The target is an HD-GYP domain-containing protein from Pseudomonadota.

Target sequence: MMNKIAPTDGLQCAGCGMDIVISYIFDGRAWCSEECALREVELNKIRDSLNTSHLALTEALSAALDIRERNTGMHSKRVACHTLLMARHFSTDEEWLRQVYWGALLHDVGKIGIPDAILLKEGRLPTAEWALMRMHPEMGKKILANVPFMNDARQIVFSHHERYDGTGYPQKLAKDDIPLGARFFAIADTLDAITSDRPYRRAGSFKQAKSEIIAGTGTQFDPVAVDLFLSLEHELSETSRLKLTQPRFYKEGEIA

Starting nanobody, numbered sequentially along the chain: DVQLVESGGGLVQPGGSLRLSCAASGFTFSSYVMGWFRQAPGKEREFIGAIYADGSSVFYAISEKGRFTISRDNSKNTLYLQMNSLRPEDTAVYYCAKERYGHPILDRSKVYWGQGTLVTVSS

This is the structural model for those sequences.
Amino acid sequence: MMNKIAPTDGLQCAGCGMDIVISYIFDGRAWCSEECALREVELNKIRDSLNTSHLALTEALSAALDIRERNTGMHSKRVACHTLLMARHFSTDEEWLRQVYWGALLHDVGKIGIPDAILLKEGRLPTAEWALMRMHPEMGKKILANVPFMNDARQIVFSHHERYDGTGYPQKLAKDDIPLGARFFAIADTLDAITSDRPYRRAGSFKQAKSEIIAGTGTQFDPVAVDLFLSLEHELSETSRLKLTQPRFYKEGEIA
Amino acid sequence: DVQLVESGGGLVQPGGSLRLSCAASGFTFSSYVMGWFRQAPGKEREFIGAIYADGSSVFYAISEKGRFTISRDNSKNTLYLQMNSLRPEDTAVYYCAKERYGHPILDRSKVYWGQGTLVTVSS
Repeated sequence: MMNKIAPTDGLQCAGCGMDIVISYIFDGRAWCSEECALREVELNKIRDSLNTSHLALTEALSAALDIRERNTGMHSKRVACHTLLMARHFSTDEEWLRQVYWGALLHDVGKIGIPDAILLKEGRLPTAEWALMRMHPEMGKKILANVPFMNDARQIVFSHHERYDGTGYPQKLAKDDIPLGARFFAIADTLDAITSDRPYRRAGSFKQAKSEIIAGTGTQFDPVAVDLFLSLEHELSETSRLKLTQPRFYKEGEIA
Repeated sequence: DVQLVESGGGLVQPGGSLRLSCAASGFTFSSYVMGWFRQAPGKEREFIGAIYADGSSVFYAISEKGRFTISRDNSKNTLYLQMNSLRPEDTAVYYCAKERYGHPILDRSKVYWGQGTLVTVSS
């Protein structure tokens, strides 16, 4: 008969999550056995490899879509990095943070369903062509429906044109009904749009972007998300100036 | 068995101070983002602020900046809200919240909630 020791309250195996009566300490964490610790190390290695492959493929697709629209292939990646920077303050869940990144990165994936004659047309679009163009969030949701690990990312893509005041599209969601990642995306997209060179306009300053974002508080933008943007002003200003393109899912020194 | 138990509410005069505590059990407290919310009579539950898992970073809604301080003691599994310069409009039930797997602290329908503690600020 196995000897039992009273459980240590709140102590769980770092690998399998089972309550621990007797702990094996390895790599600064508690485990129910050395075998469980070593298995978790191998599972993490496989998971990291898979995540690296998914990131590379989704970033390549995003770059191709950006280039098709006369961009440098880096707009969506910059916006996704800014969106992630804001989102990581509200979650330690790396999987959710990956969803936020992918949703921001692929926000315009539905434009692959827009004919070149409409997508690339110069000048004013007739009403019917505008109606088709505005369907790209729905088209993006449909494209991503076949990717089973992107469920939350798909909701961000669907909602990335919603406005906090409920005047957006396609569902006219308001306030907290809008996925949080989409609320952060709206700010990040505005920041990049103002601070990046365009074919017909030179880049504006971070100060100009800040003024525009403040002006949209409670209408276009979630007030809490604007408050976060303001509290992260220095970090966002530096990442915008440096044009960072590597996602960071944890804050330095904040890894749990 | 996630449990969040708020305490420290009560009556206080305008201009006064109060410190709320949230005792947490049933999970590894140090691994999660925690937050404070409040609900005034007849109003929706309002976000006050959130604190990162290791306590190194705290974010506040702008309306509460400067008067409220969020802290945590991971060795005691306790979340704190220090409220200063209290006003009658701060009268509310104050709730501790824990992020849930796959759901950030602002996802009100999905986070874990405490039962709340009443704070009354009367002139």

Every structure and binding outcome here is a computed prediction, not a measurement.

## Design 1: G102→V

Binder G102, in CDR3, hydrogen-bonds through its backbone to target D93. With G102→V, the binder is predicted to hold the target far less firmly. No reliable pose emerges. The loop may need glycine's flexibility here, or lack room for a branched side chain. The starting sequence remains the working design.

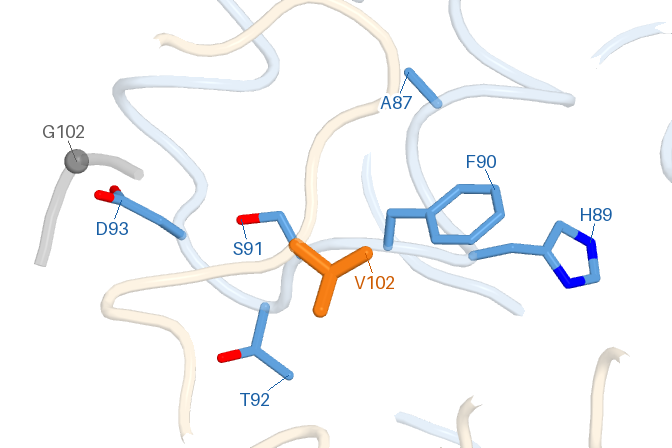
G102→V overlaid on the earlier pose near target T92 and D93, with the old residue gray, the new one orange and the target blue. Each close-up shows one of several predicted models, with close polar atoms joined by dashes; the description keeps to bonds found in a majority of the models.

## Design 2: P104→I

Binder P104, in CDR3, rests against a hydrophobic patch of target F90, W96 and L180. The bottom line on P104→I is much poorer predicted binding. The complex is too uncertain to show new contacts. Isoleucine is also nonpolar, so hydrophobicity alone seems insufficient.

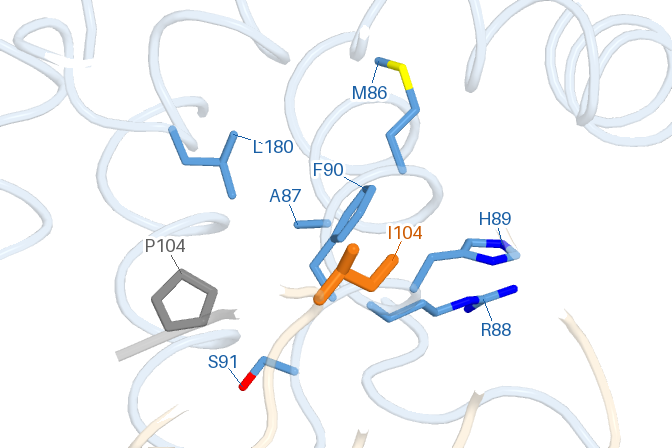
P104→I overlaid on the earlier pose, beside target F90 and L180.

## Design 3: P104→I and L106→D

P104→I is now paired with L106→D, replacing a CDR3 leucine that touches target F90, L180 and V224. This binder is predicted to be far looser than the working design. It has no dependable pose. A charge among nonpolar residues is probably costly, but P104→I already does badly alone, so aspartate's share is unknown.

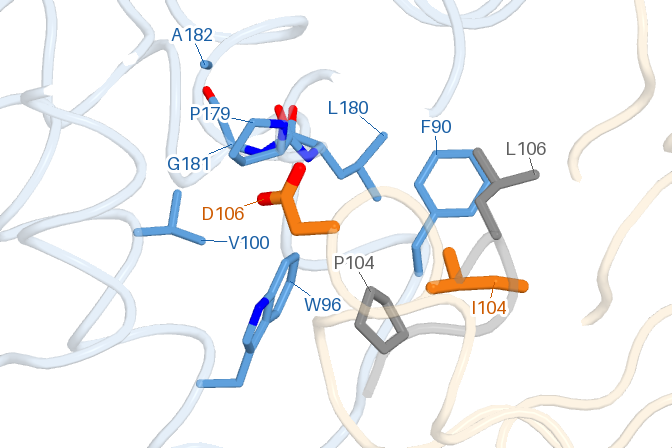
P104→I and L106→D overlaid on the earlier pose, near target F90, W96 and L180.

## Design 4: P104→L

Leucine takes the place of the binder proline facing target F90, W96 and L180. With P104→L, the modelled grip on the target is much weaker. Again no pose is trustworthy. Moving the side chain's branch point offers no rescue, suggesting that proline's compact ring or constrained backbone matters.

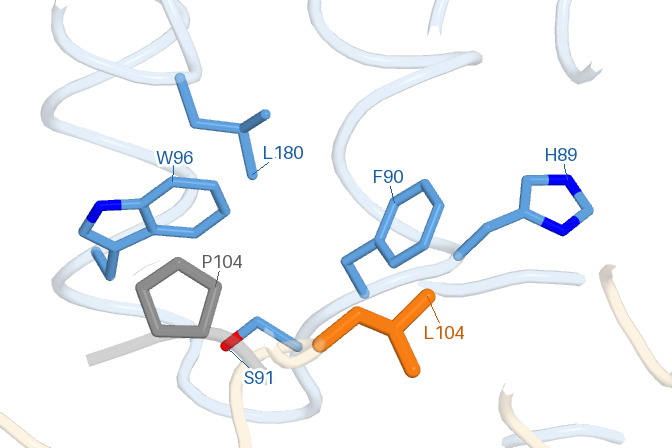
P104→L overlaid on the earlier pose, beside target F90, W96 and L180.

## Design 5: V33→W

Binder V33, in CDR1, lies against target F90 and S91. For V33→W, the result is much poorer predicted binding. The binder cannot be placed with confidence; the bulky indole probably overfills the space beside these residues.

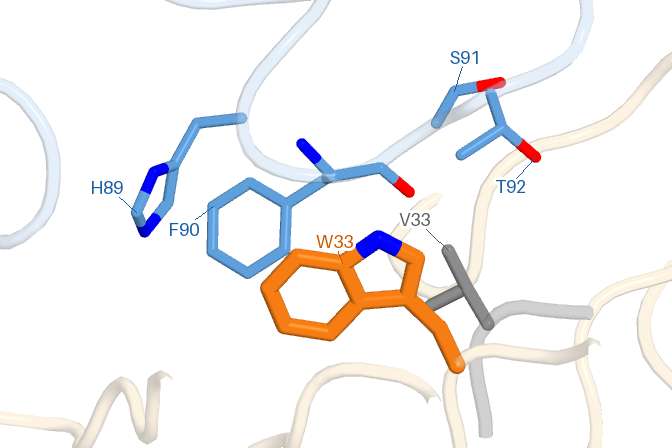
V33→W beside target F90 and S91.

## Design 6: T28→F

T28→F changes a CDR1 residue with no consistent target contact. The binder is expected to be tighter than the working design. The new ring meets target L11, perhaps adding a little hydrophobic contact at the edge of the interface. T28→F is carried forward.

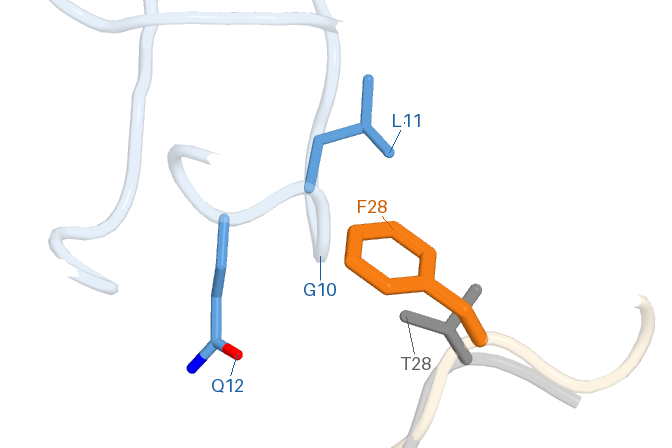
T28→F near target G10, L11 and Q12.

## Design 7: Y101→K

Binder Y101, in CDR3, leans on target D93. With Y101→K, the binder is predicted to hold the target far more firmly. The lysine only grazes target D93 and E95 in this model, but both are acidic, and charge attraction could help even without close packing. Y101→K joins the working design.

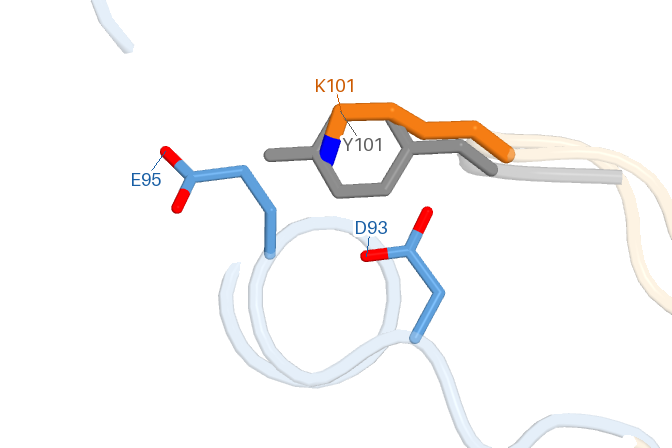
Y101→K beside target D93 and E95.

## Design 8: A50→F and Y52→N

In CDR2, binder A50 touches target F90, while binder Y52 touches target T92 and K251. The bottom line on A50→F with Y52→N is a large loss of predicted binding. No credible pose results. Phenylalanine may crowd target F90, though the two mutations cannot be separated here.

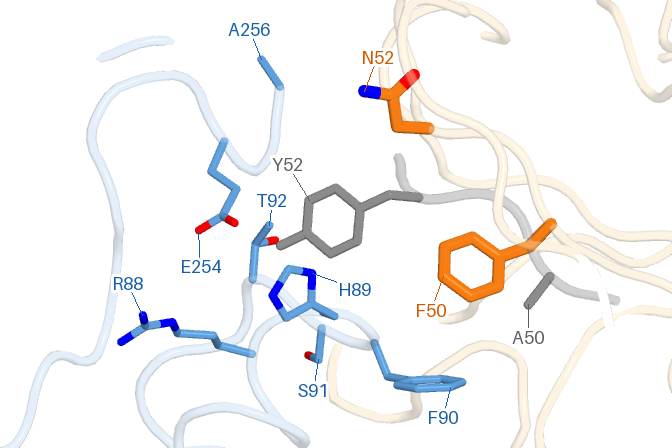
A50→F and Y52→N near target F90, T92 and E254.

## Design 9: F28→Q

F28→Q replaces a binder ring that, in the current model, only brushes target Q12. Predicted binding is about on par with the working design. Glutamine finds no regular partner. The earlier contact with target L11 thus seems dispensable, and the contacts leave the gain from T28→F uncertain in origin. The working design keeps F28.

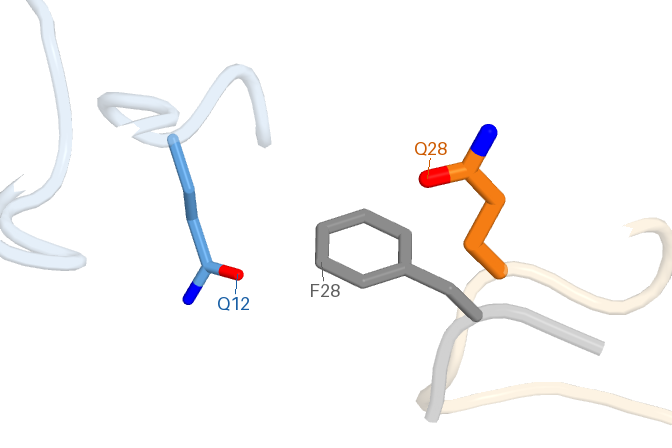
F28→Q near target Q12.

## Design 10: A53→G and L106→M

Binder A53, in CDR2, lightly touches target T92, and binder L106 sits against target F90, L180 and V224. With A53→G and L106→M, the binder is expected to hold the target less firmly. Methionine keeps the same partners, glycine has no stable contact, and binder S57 gains a hydrogen bond to target K251. These contacts do not explain the decline, though either mutation could add unhelpful flexibility.

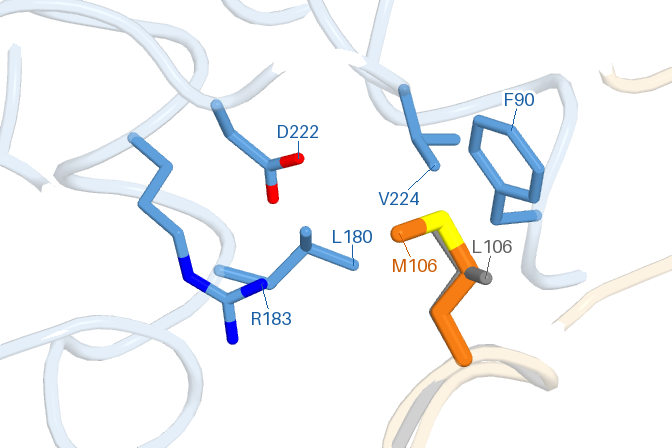
L106→M among target F90, L180 and V224.

## Design 11: V33→L

Leucine replaces the binder valine next to target F90 and S91. On balance, V33→L leaves predicted binding about the same. Leucine retains target F90 but not S91. Binder S31 and E99 lose hydrogen bonds to target T92 and S91 respectively, and binder A50 parts from target F90. A modest increase in size seems tolerable despite these shifts. V33 stays.

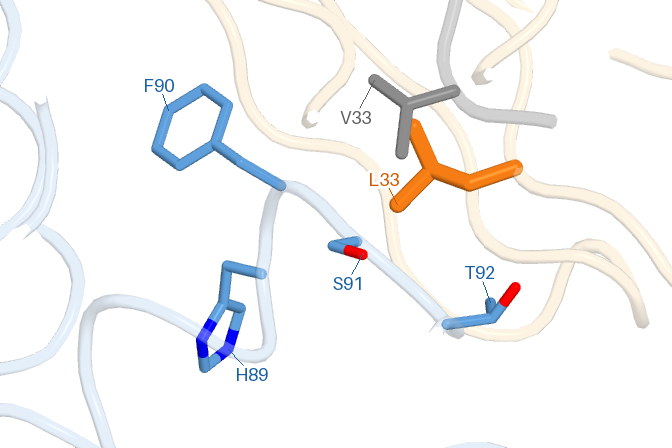
V33→L near target F90, S91 and T92.

## Design 12: Y52→H and E99→N

Y52→H replaces the binder ring against target T92 and K251, and E99→N replaces a CDR3 glutamate hydrogen-bonded to target S91 and T92. The computed binding is far looser than the working design's. Histidine keeps target K251 and hydrogen-bonds to target E254, and binder F28 picks up target G28 and R29, but asparagine scarcely reaches target S91. Losing glutamate's hydrogen bonds is a plausible cause, although neither mutation is tested alone.

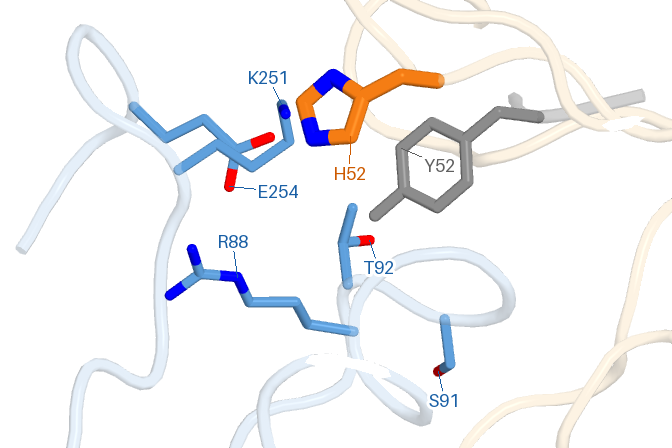
Y52→H near target T92, K251 and E254.

## Design 13: Y52→N and I105→L

Binder Y52 contacts target T92 and K251, while binder I105, in CDR3, lies against target F90 and shares a backbone hydrogen bond with it. With Y52→N and I105→L, the binder is predicted to hold the target more firmly. Leucine preserves both interactions, and asparagine just skims target Y250, so the contacts give no clear reason for the gain. Both mutations enter the working design. That Y52→N is accommodated here points to A50→F as the likelier problem in design 8.

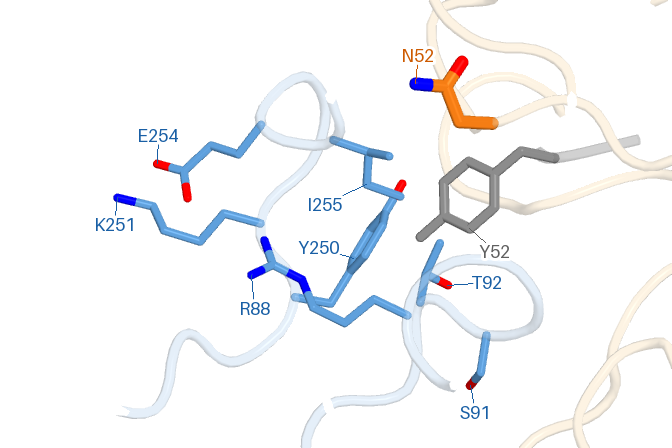
Y52→N near target T92, Y250 and K251.

## Design 14: F28→Y and F59→Y

Binder F28 now has no lasting contact, whereas binder F59, in CDR2, nestles against target F90, V224, D227, L228 and S231. The net result of F28→Y and F59→Y is much poorer predicted binding. Binder Y28 stays unengaged. Binder Y59 hydrogen-bonds to target H89 and touches target L228, S231 and L232, giving up F90, V224 and D227. Its hydroxyl may draw the ring out of a largely nonpolar site, though the paired mutation leaves this an inference.

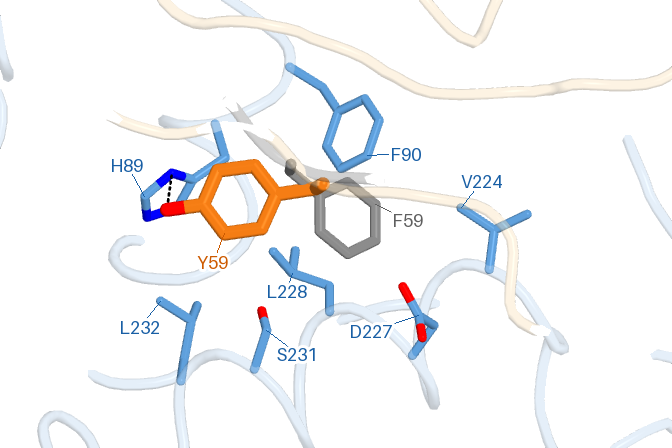
F59→Y among target H89, F90, V224 and L228.

## Design 15: P104→S

P104→S puts a small polar residue where the binder's proline meets target F90, W96 and L180. The binder is predicted to be much looser than the working design. Serine still touches target F90 and W96 but misses L180. Binder V33 also loses target S91, while binder F28 gains target G28. Since isoleucine and leucine fare badly too, the site likely depends on proline's particular shape and rigidity.

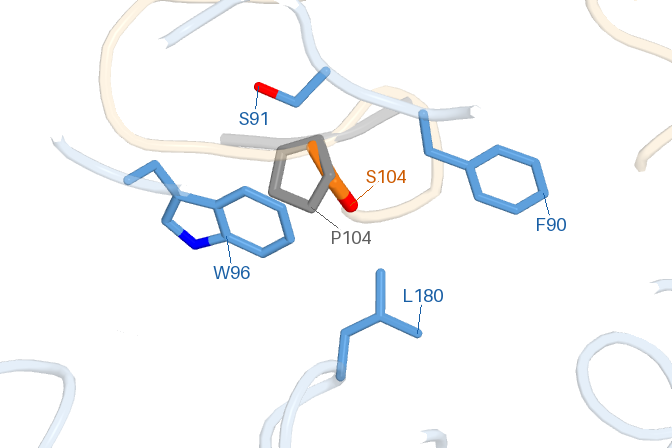
P104→S beside target F90, W96 and L180.

## The best design and what the target favors

The best design carries T28→F, Y52→N, Y101→K and I105→L. It has a confidently modelled interface and far better predicted binding than the start.

Its sequence: DVQLVESGGGLVQPGGSLRLSCAASGFFFSSYVMGWFRQAPGKEREFIGAINADGSSVFYAISEKGRFTISRDNSKNTLYLQMNSLRPEDTAVYYCAKERKGHPLLDRSKVYWGQGTLVTVSS

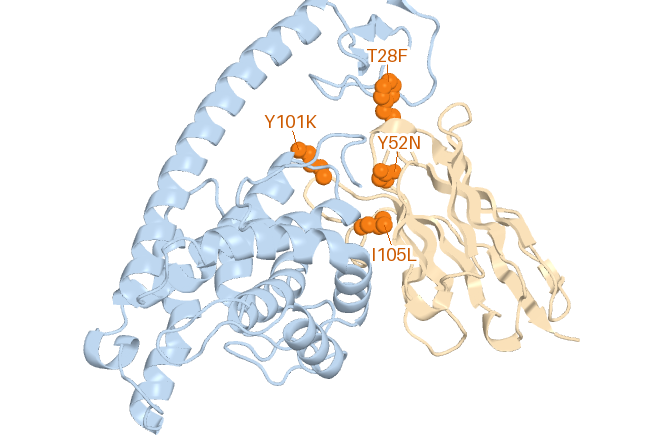
The whole final complex, with the target pale blue, the binder pale orange and the mutated side chains as orange spheres.

The predictions favor a close-fitting nonpolar surface around target F90, built from binder V33, F47, A50, F59, P104, L105 and L106. In the binder, they favor proline at 104, phenylalanine at 59 and leucine at 106, with valine or leucine at 33 and probably a small residue at 50. Leucine and isoleucine at 105 both preserve the backbone hydrogen bond to target F90.

Polar contacts surround this core. Binder E99 hydrogen-bonds to target S91 and T92, and the backbones of binder S31, I62 and G102 bond to target T92, D227 and D93 respectively. Positive side chains suit the nearby acids: in the final model, binder K101 forms salt bridges with target D93 and E95, as binder R108 does with target D176. Binder positions 28 and 52 appear more forgiving.

The predictions argue against replacing binder P104, or placing valine at 102 or tryptophan at 33. Less certainly, because the evidence comes from paired mutations, they also disfavor bulk at 50, a hydroxyl at 59, a shorter neutral side chain at 99 and a negative charge at 106.